Student: The starting design is a nanobody against a DUF2147 domain-containing protein from Alphaproteobacteria.

Target: MLRTIAAAAAFSCVAVAAQASELDGLWTTPTDGGVVEIFDCGGGVCARVVDAGPLRGQPGLTDIRNKDHALRGRPLKGLLVLQGFRGGPKTWAGGKAYDPATGDAAQTATLTLVSGQVLHVKGCVGPFCRTQVWRRKADAAL

Starting binder: QVQLQESGGGLVQPGGSLRLSCAASGTDISDLAMGWYRQAPGKERELVASILISGRTKYAESVEGRFTISRDNVKNTLYLQMNSLKPEDTAMYYCRDIFASSWGQGTQVTVSS

Computed backbone of the complex, before any changes:
Amino acid sequence: MLRTIAAAAAFSCVAVAAQASELDGLWTTPTDGGVVEIFDCGGGVCARVVDAGPLRGQPGLTDIRNKDHALRGRPLKGLLVLQGFRGGPKTWAGGKAYDPATGDAAQTATLTLVSGQVLHVKGCVGPFCRTQVWRRKADAAL
Amino acid sequence: QVQLQESGGGLVQPGGSLRLSCAASGTDISDLAMGWYRQAPGKERELVASILISGRTKYAESVEGRFTISRDNVKNTLYLQMNSLKPEDTAMYYCRDIFASSWGQGTQVTVSS
């Protein structure tokens, strides 16, 4: 008599709900007229370009300063500039950061919420680090 | 190059409903902060509804509870569902990236008995 032990592997379908972070919303960047939206992209905190000074005269402007020539054709409007940051409520890490104004991609990057209105975006390439100060912009008001 | 085309306007009686569509090409609409605007004759354009990349929405006080902005990322289309329409909703309606500077042709909504 062989006893069949049916191990019911309960598939815990823990739906990882999209988590609103304290970073969500609109931020101004130090780049000329830059505005980004920070949002939950399902695997962490992301940001996309929603406006920039150069776009007001050239709405079809592309990522022309990218070091990878194959990426230069992608539109600047909607460009992903932060991707996959995790952590909080004060510091997020483990993501990718890209600055289309310089074409620089950080090897490591850290987001630090200094206050409800001020975010430090630090990116490093080897020993060289730069920090941008992003300031919360009121949601698009009606 | 982003291109937007409004449609779905028409003549409707007070209390009626319409759904406006904004078909997008040249980008994914889910990557944009989008808005519906309207302009009545002799008045300035006003933002009536917005949807951010996150999906967060906002409405003008005059339309809140009656209008619903939404998007279908598969069809790459923005919508404005307009219920309980009033004569004061009569206007040309436009969709746009909130931060853009140019306008499409729009779609006319006329609410008249």

How does it sit?

Tutor: Every structure and binding outcome here comes from computation, and none is measured. Numbering runs sequentially along each chain, without an antibody scheme. In the binder's CDR1, D31 forms a salt bridge with target R48, and L32 rests on K77. In CDR2, L52 lies against target E37, I53 covers E37, F39 and R48, I53 and S54 hydrogen-bond to E37, and R56 pairs with D139. In CDR3, D97 pairs with target K77, while F99 meets V50, D51 and K137. Framework L47 touches target L142.

Student: What is the net effect of D to W at position 97?

Tutor: A large predicted loss. Binder D97 forms a salt bridge with target K77, whereas the W variant has no reliable pose. Replacing a small, complementary charge with a bulky neutral ring is the likely cause. The starting design remains the parent.

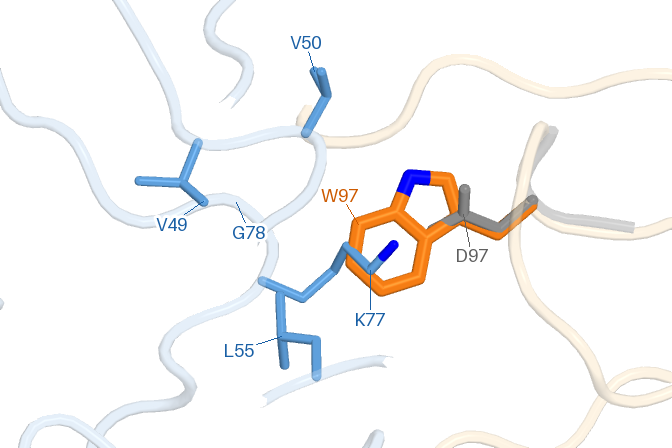
D to W at position 97, overlaid on the parent's pose near target V50, K77 and G78, with the old side chain gray, the new one orange and target residues blue. Throughout, dashed lines are the polar contacts of just the one model drawn; the discussion ignores those that don't recur across predictions.

Student: Does L to K at position 52 weaken the interaction?

Tutor: Yes, it is predicted to weaken greatly. Binder L52 lies against target E37. Lysine might seem a natural partner for that acid, but the variant cannot be placed with confidence. Perhaps nonpolar packing matters more here than opposite charge.

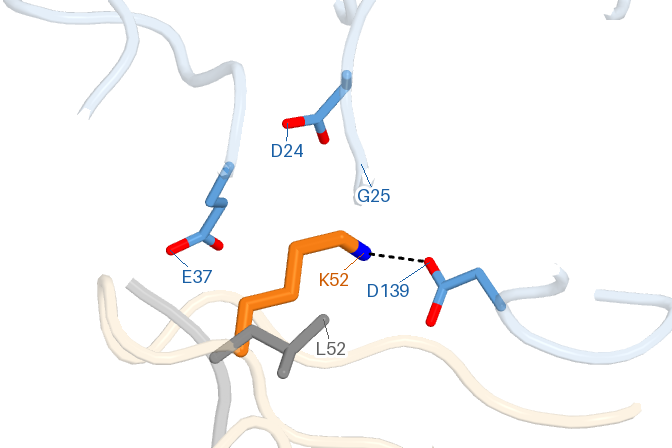
L to K at position 52, with target D24, G25, E37 and D139.

Student: How does I to Y at position 53 alter recognition?

Tutor: Predicted recognition worsens sharply. Binder I53 fits against target E37, F39 and R48, with a backbone hydrogen bond to E37. With tyrosine the docking becomes uncertain, possibly because the ring is too large for that space.

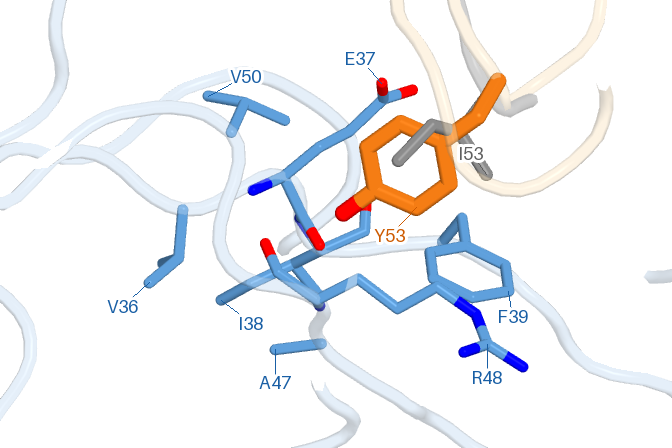
Y in place of I at position 53, overlaid on the parent's pose near target E37, F39 and R48.

Student: What does F to L at position 99 do to binding overall?

Tutor: The prediction is a net loss. The binder's F99 ring spans target V50, D51 and K137, and no dependable pose emerges with leucine. Both are hydrophobic, so a broad, flat ring may be what this surface needs.

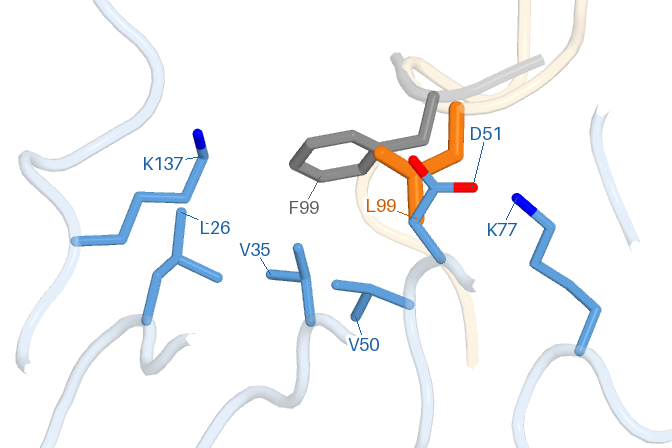
F to L at position 99, overlaid on the parent's pose near target V50, D51 and K137.

Student: Does D to E at position 97 loosen the interaction?

Tutor: Yes, it is expected to. The charge is preserved, yet the pose that pairs binder D97 with target K77 gives way to an uncertain one. I infer that side-chain length matters as well as charge.

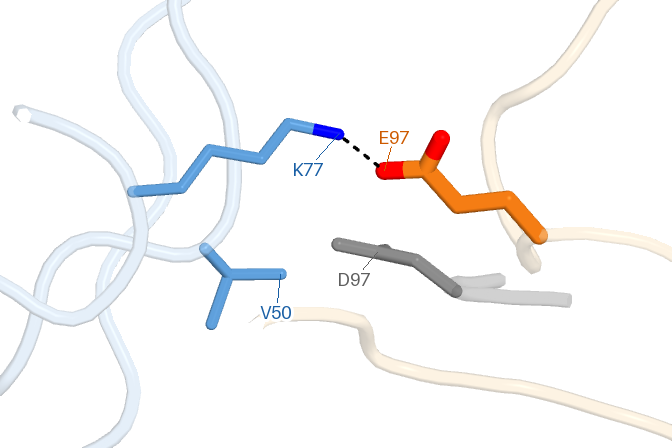
D to E at position 97, with target V50 and K77.

Student: How is recognition affected by I to K at position 53 together with S to D at position 101?

Tutor: It is predicted to be much worse, and the binder's placement is unresolved. In the parent, S101 only grazes target R56, while I53 is closely packed. Lysine at 53 would put a positive charge near target R48, but neither edit can be blamed individually.

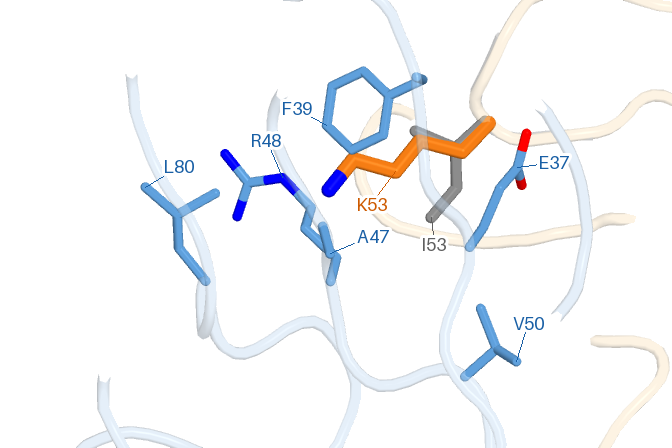
I to K at position 53, overlaid on the parent's pose near target E37, F39 and R48.

Student: What is the net effect of D to I at position 31?

Tutor: A large predicted gain, so this becomes the parent. The binder gives up its salt bridge to target R48, but I31 still lies against that residue and also reaches G78. Elsewhere, binder K58 gains a salt bridge with target D139. Arginine has a nonpolar stem, and covering it may be worth more than pairing with its charged tip, since exposed salt bridges compete with water.

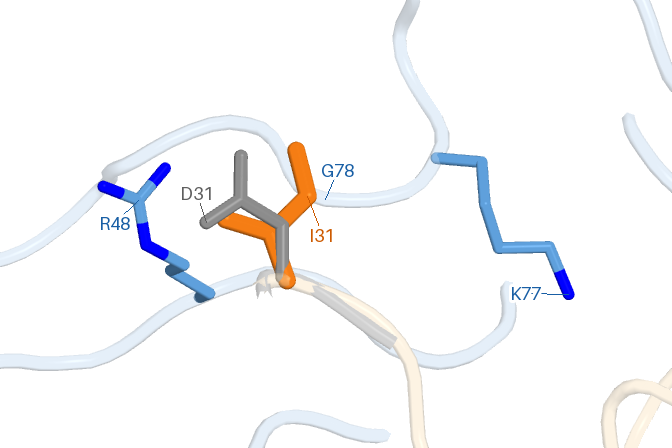
D to I at position 31, with target R48, K77 and G78.

Student: Does S to G at position 54 weaken the interaction?

Tutor: No, the modelled interaction tightens, and G54 joins I31 in the parent. The backbone hydrogen bond to target E37 stays, while the serine's side-chain bond goes, as does the bridge from binder K58 to target D139. Those contacts don't explain a gain. Glycine may let the loop turn more comfortably.

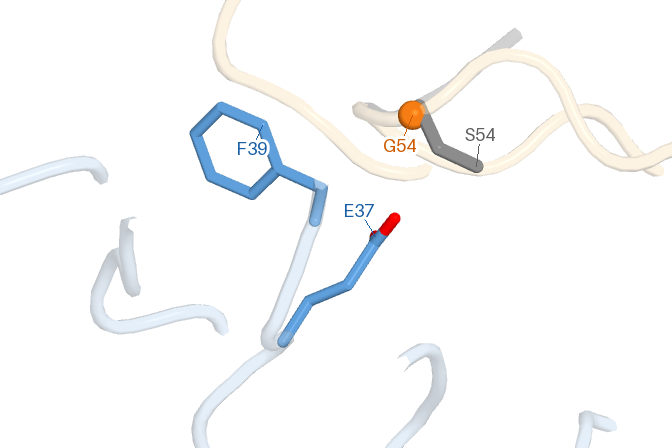
S to G at position 54, with target E37 and F39.

Student: How do I to V at position 31 and F to Y at position 99 together alter recognition?

Tutor: Predicted recognition improves, and both edits carry forward. Binder V31 keeps isoleucine's contacts with target R48 and G78. Y99 stays on target V50 and D51 but drops phenylalanine's contacts with V35 and K137. This new parent also has the bridge from binder K58 to target D139 again. The contacts don't show which edit helps.

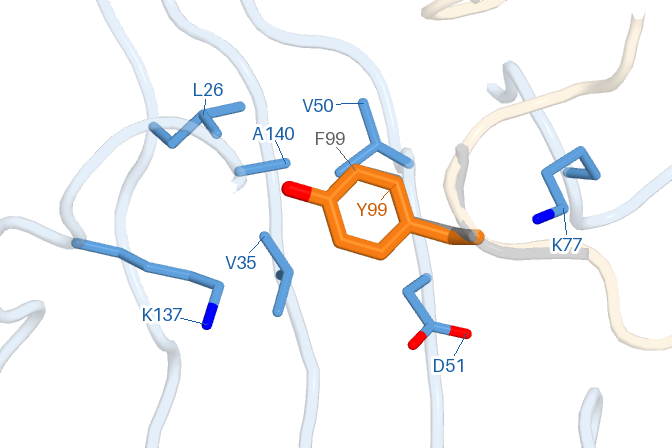
F to Y at position 99, with target V35, V50, D51 and K137.

Student: What is the net result of K to N at position 58?

Tutor: A large loss in predicted binding, so the parent stands. Binder K58 lies along target D139 and L142 and forms a salt bridge with D139. The shorter, neutral asparagine still touches D139 but loses the bridge and L142. Lysine's charge and reach both seem useful.

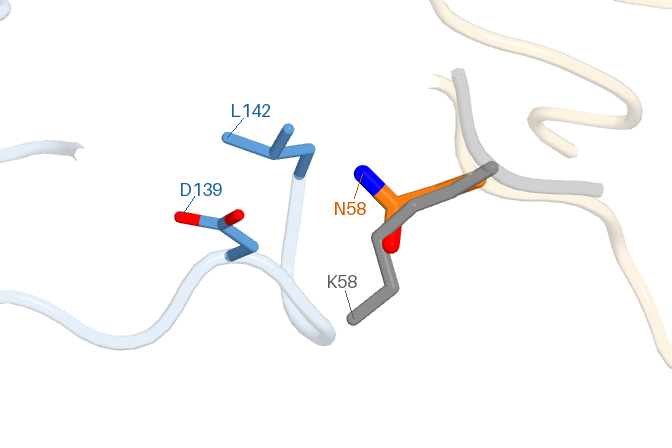
K to N at position 58, with target D139 and L142.

Student: Does K to N at position 58, combined with Y to F at position 99, weaken the interaction?

Tutor: Yes, the computed interaction is weaker than the parent's. Binder N58 only brushes target D139, without the salt bridge, while F99 keeps V50 and D51 and adds K137 and L142. The loss is milder than with N58 alone, so phenylalanine may partly compensate in this setting.

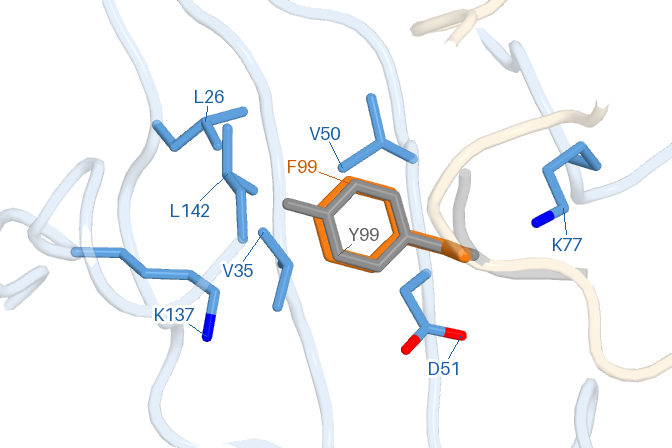
Y to F at position 99, with target V50, D51, K137 and L142.

Student: How does A to L at position 100 change recognition?

Tutor: Recognition is predicted to worsen. Binder A100 makes only glancing contact with target K77, whereas leucine rests on P59. The new contact doesn't explain the loss, though the extra bulk could shift CDR3.

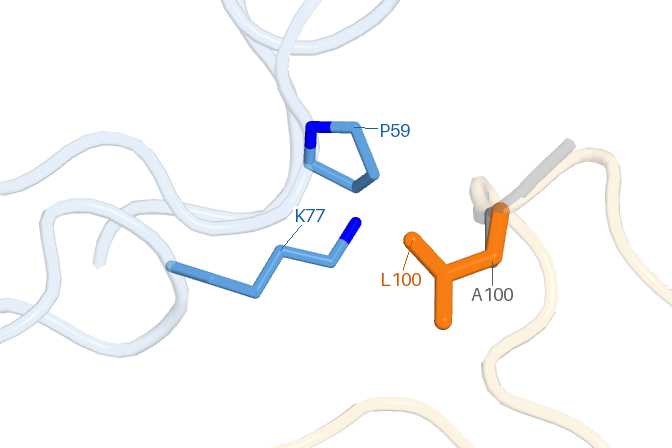
A to L at position 100, with target P59 and K77.

Student: What is the net effect of G to D at position 54?

Tutor: A large expected loss. Binder G54 hydrogen-bonds through its backbone to target E37, and the aspartate variant has no trustworthy docked position. An acid here would probably repel E37 and crowd the turn.

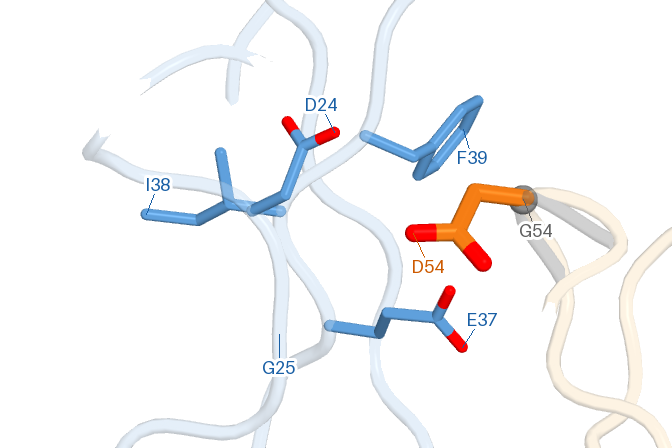
G to D at position 54, overlaid on the parent's pose near target D24, E37 and F39.

Student: Is the interaction weakened by V to E at position 31?

Tutor: Yes, greatly, according to the prediction. Binder V31 sits against target R48 and G78, but glutamate leaves both and scarcely reaches K77. As with the original aspartate, an acid seems to suit this spot less than a nonpolar group, despite the positive charges nearby.

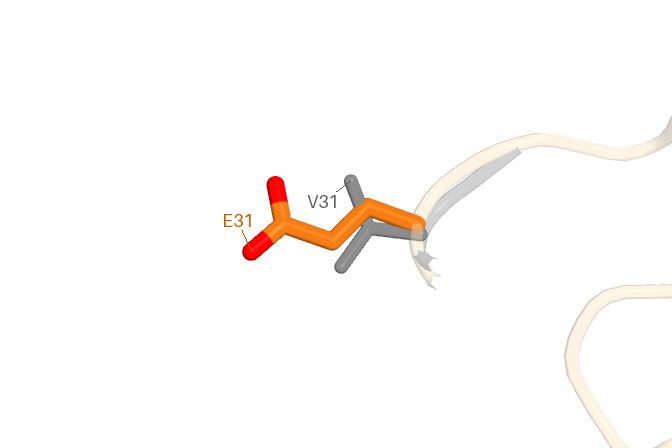
V to E at position 31, with the parent laid onto the new pose and no target residue close enough to draw.

Student: How do V to L at position 31 and Y to F at position 99 alter recognition?

Tutor: Modelled recognition worsens, so neither is kept. Binder L31 retains target R48 but loses G78, while F99 adds V35 and K137 to V50 and D51. Valine and isoleucine branch close to the backbone, which may fit position 31 better, but these edits' effects cannot be separated.

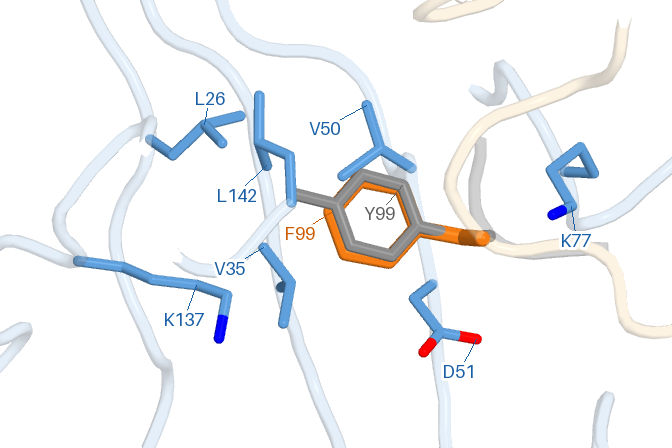
Y to F at position 99, with target V35, V50, D51 and K137.

Student: Which design is best overall?

Tutor: The one carrying V31, G54 and Y99. It has a confidently modelled interface and is predicted to bind far better than the start.

Final binder: QVQLQESGGGLVQPGGSLRLSCAASGTDISVLAMGWYRQAPGKERELVASILIGGRTKYAESVEGRFTISRDNVKNTLYLQMNSLKPEDTAMYYCRDIYASSWGQGTQVTVSS

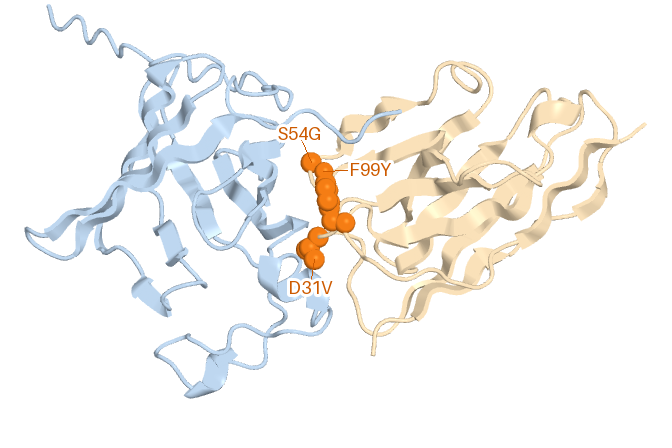
The whole final complex, with the target pale blue, the binder pale orange and side chains that differ from the start as orange spheres.

Student: What does this target want from a binder?

Tutor: The predictions favor compact nonpolar side chains against its strands: V or I at binder position 31 on target R48 and G78, L52 on E37, and I53 across E37, F39, R48 and V50. They favor glycine at 54, keeping the backbone bond to E37, and an aromatic ring at 99 over V50 and D51, with no clear verdict between Y and F.

At the target's loops they favor matched charges, with binder D97 against K77 and binder K58 against D139. Binder R56, L32 and L47 also make contact, but no trial varies them.

They argue against acids at binder positions 31 and 54, lysine at 52, tyrosine at 53, leucine at 99 or 100, a longer or bulkier residue at 97, and asparagine at 58. A nearby opposite charge on the target is not enough to make a charged side chain the favored choice.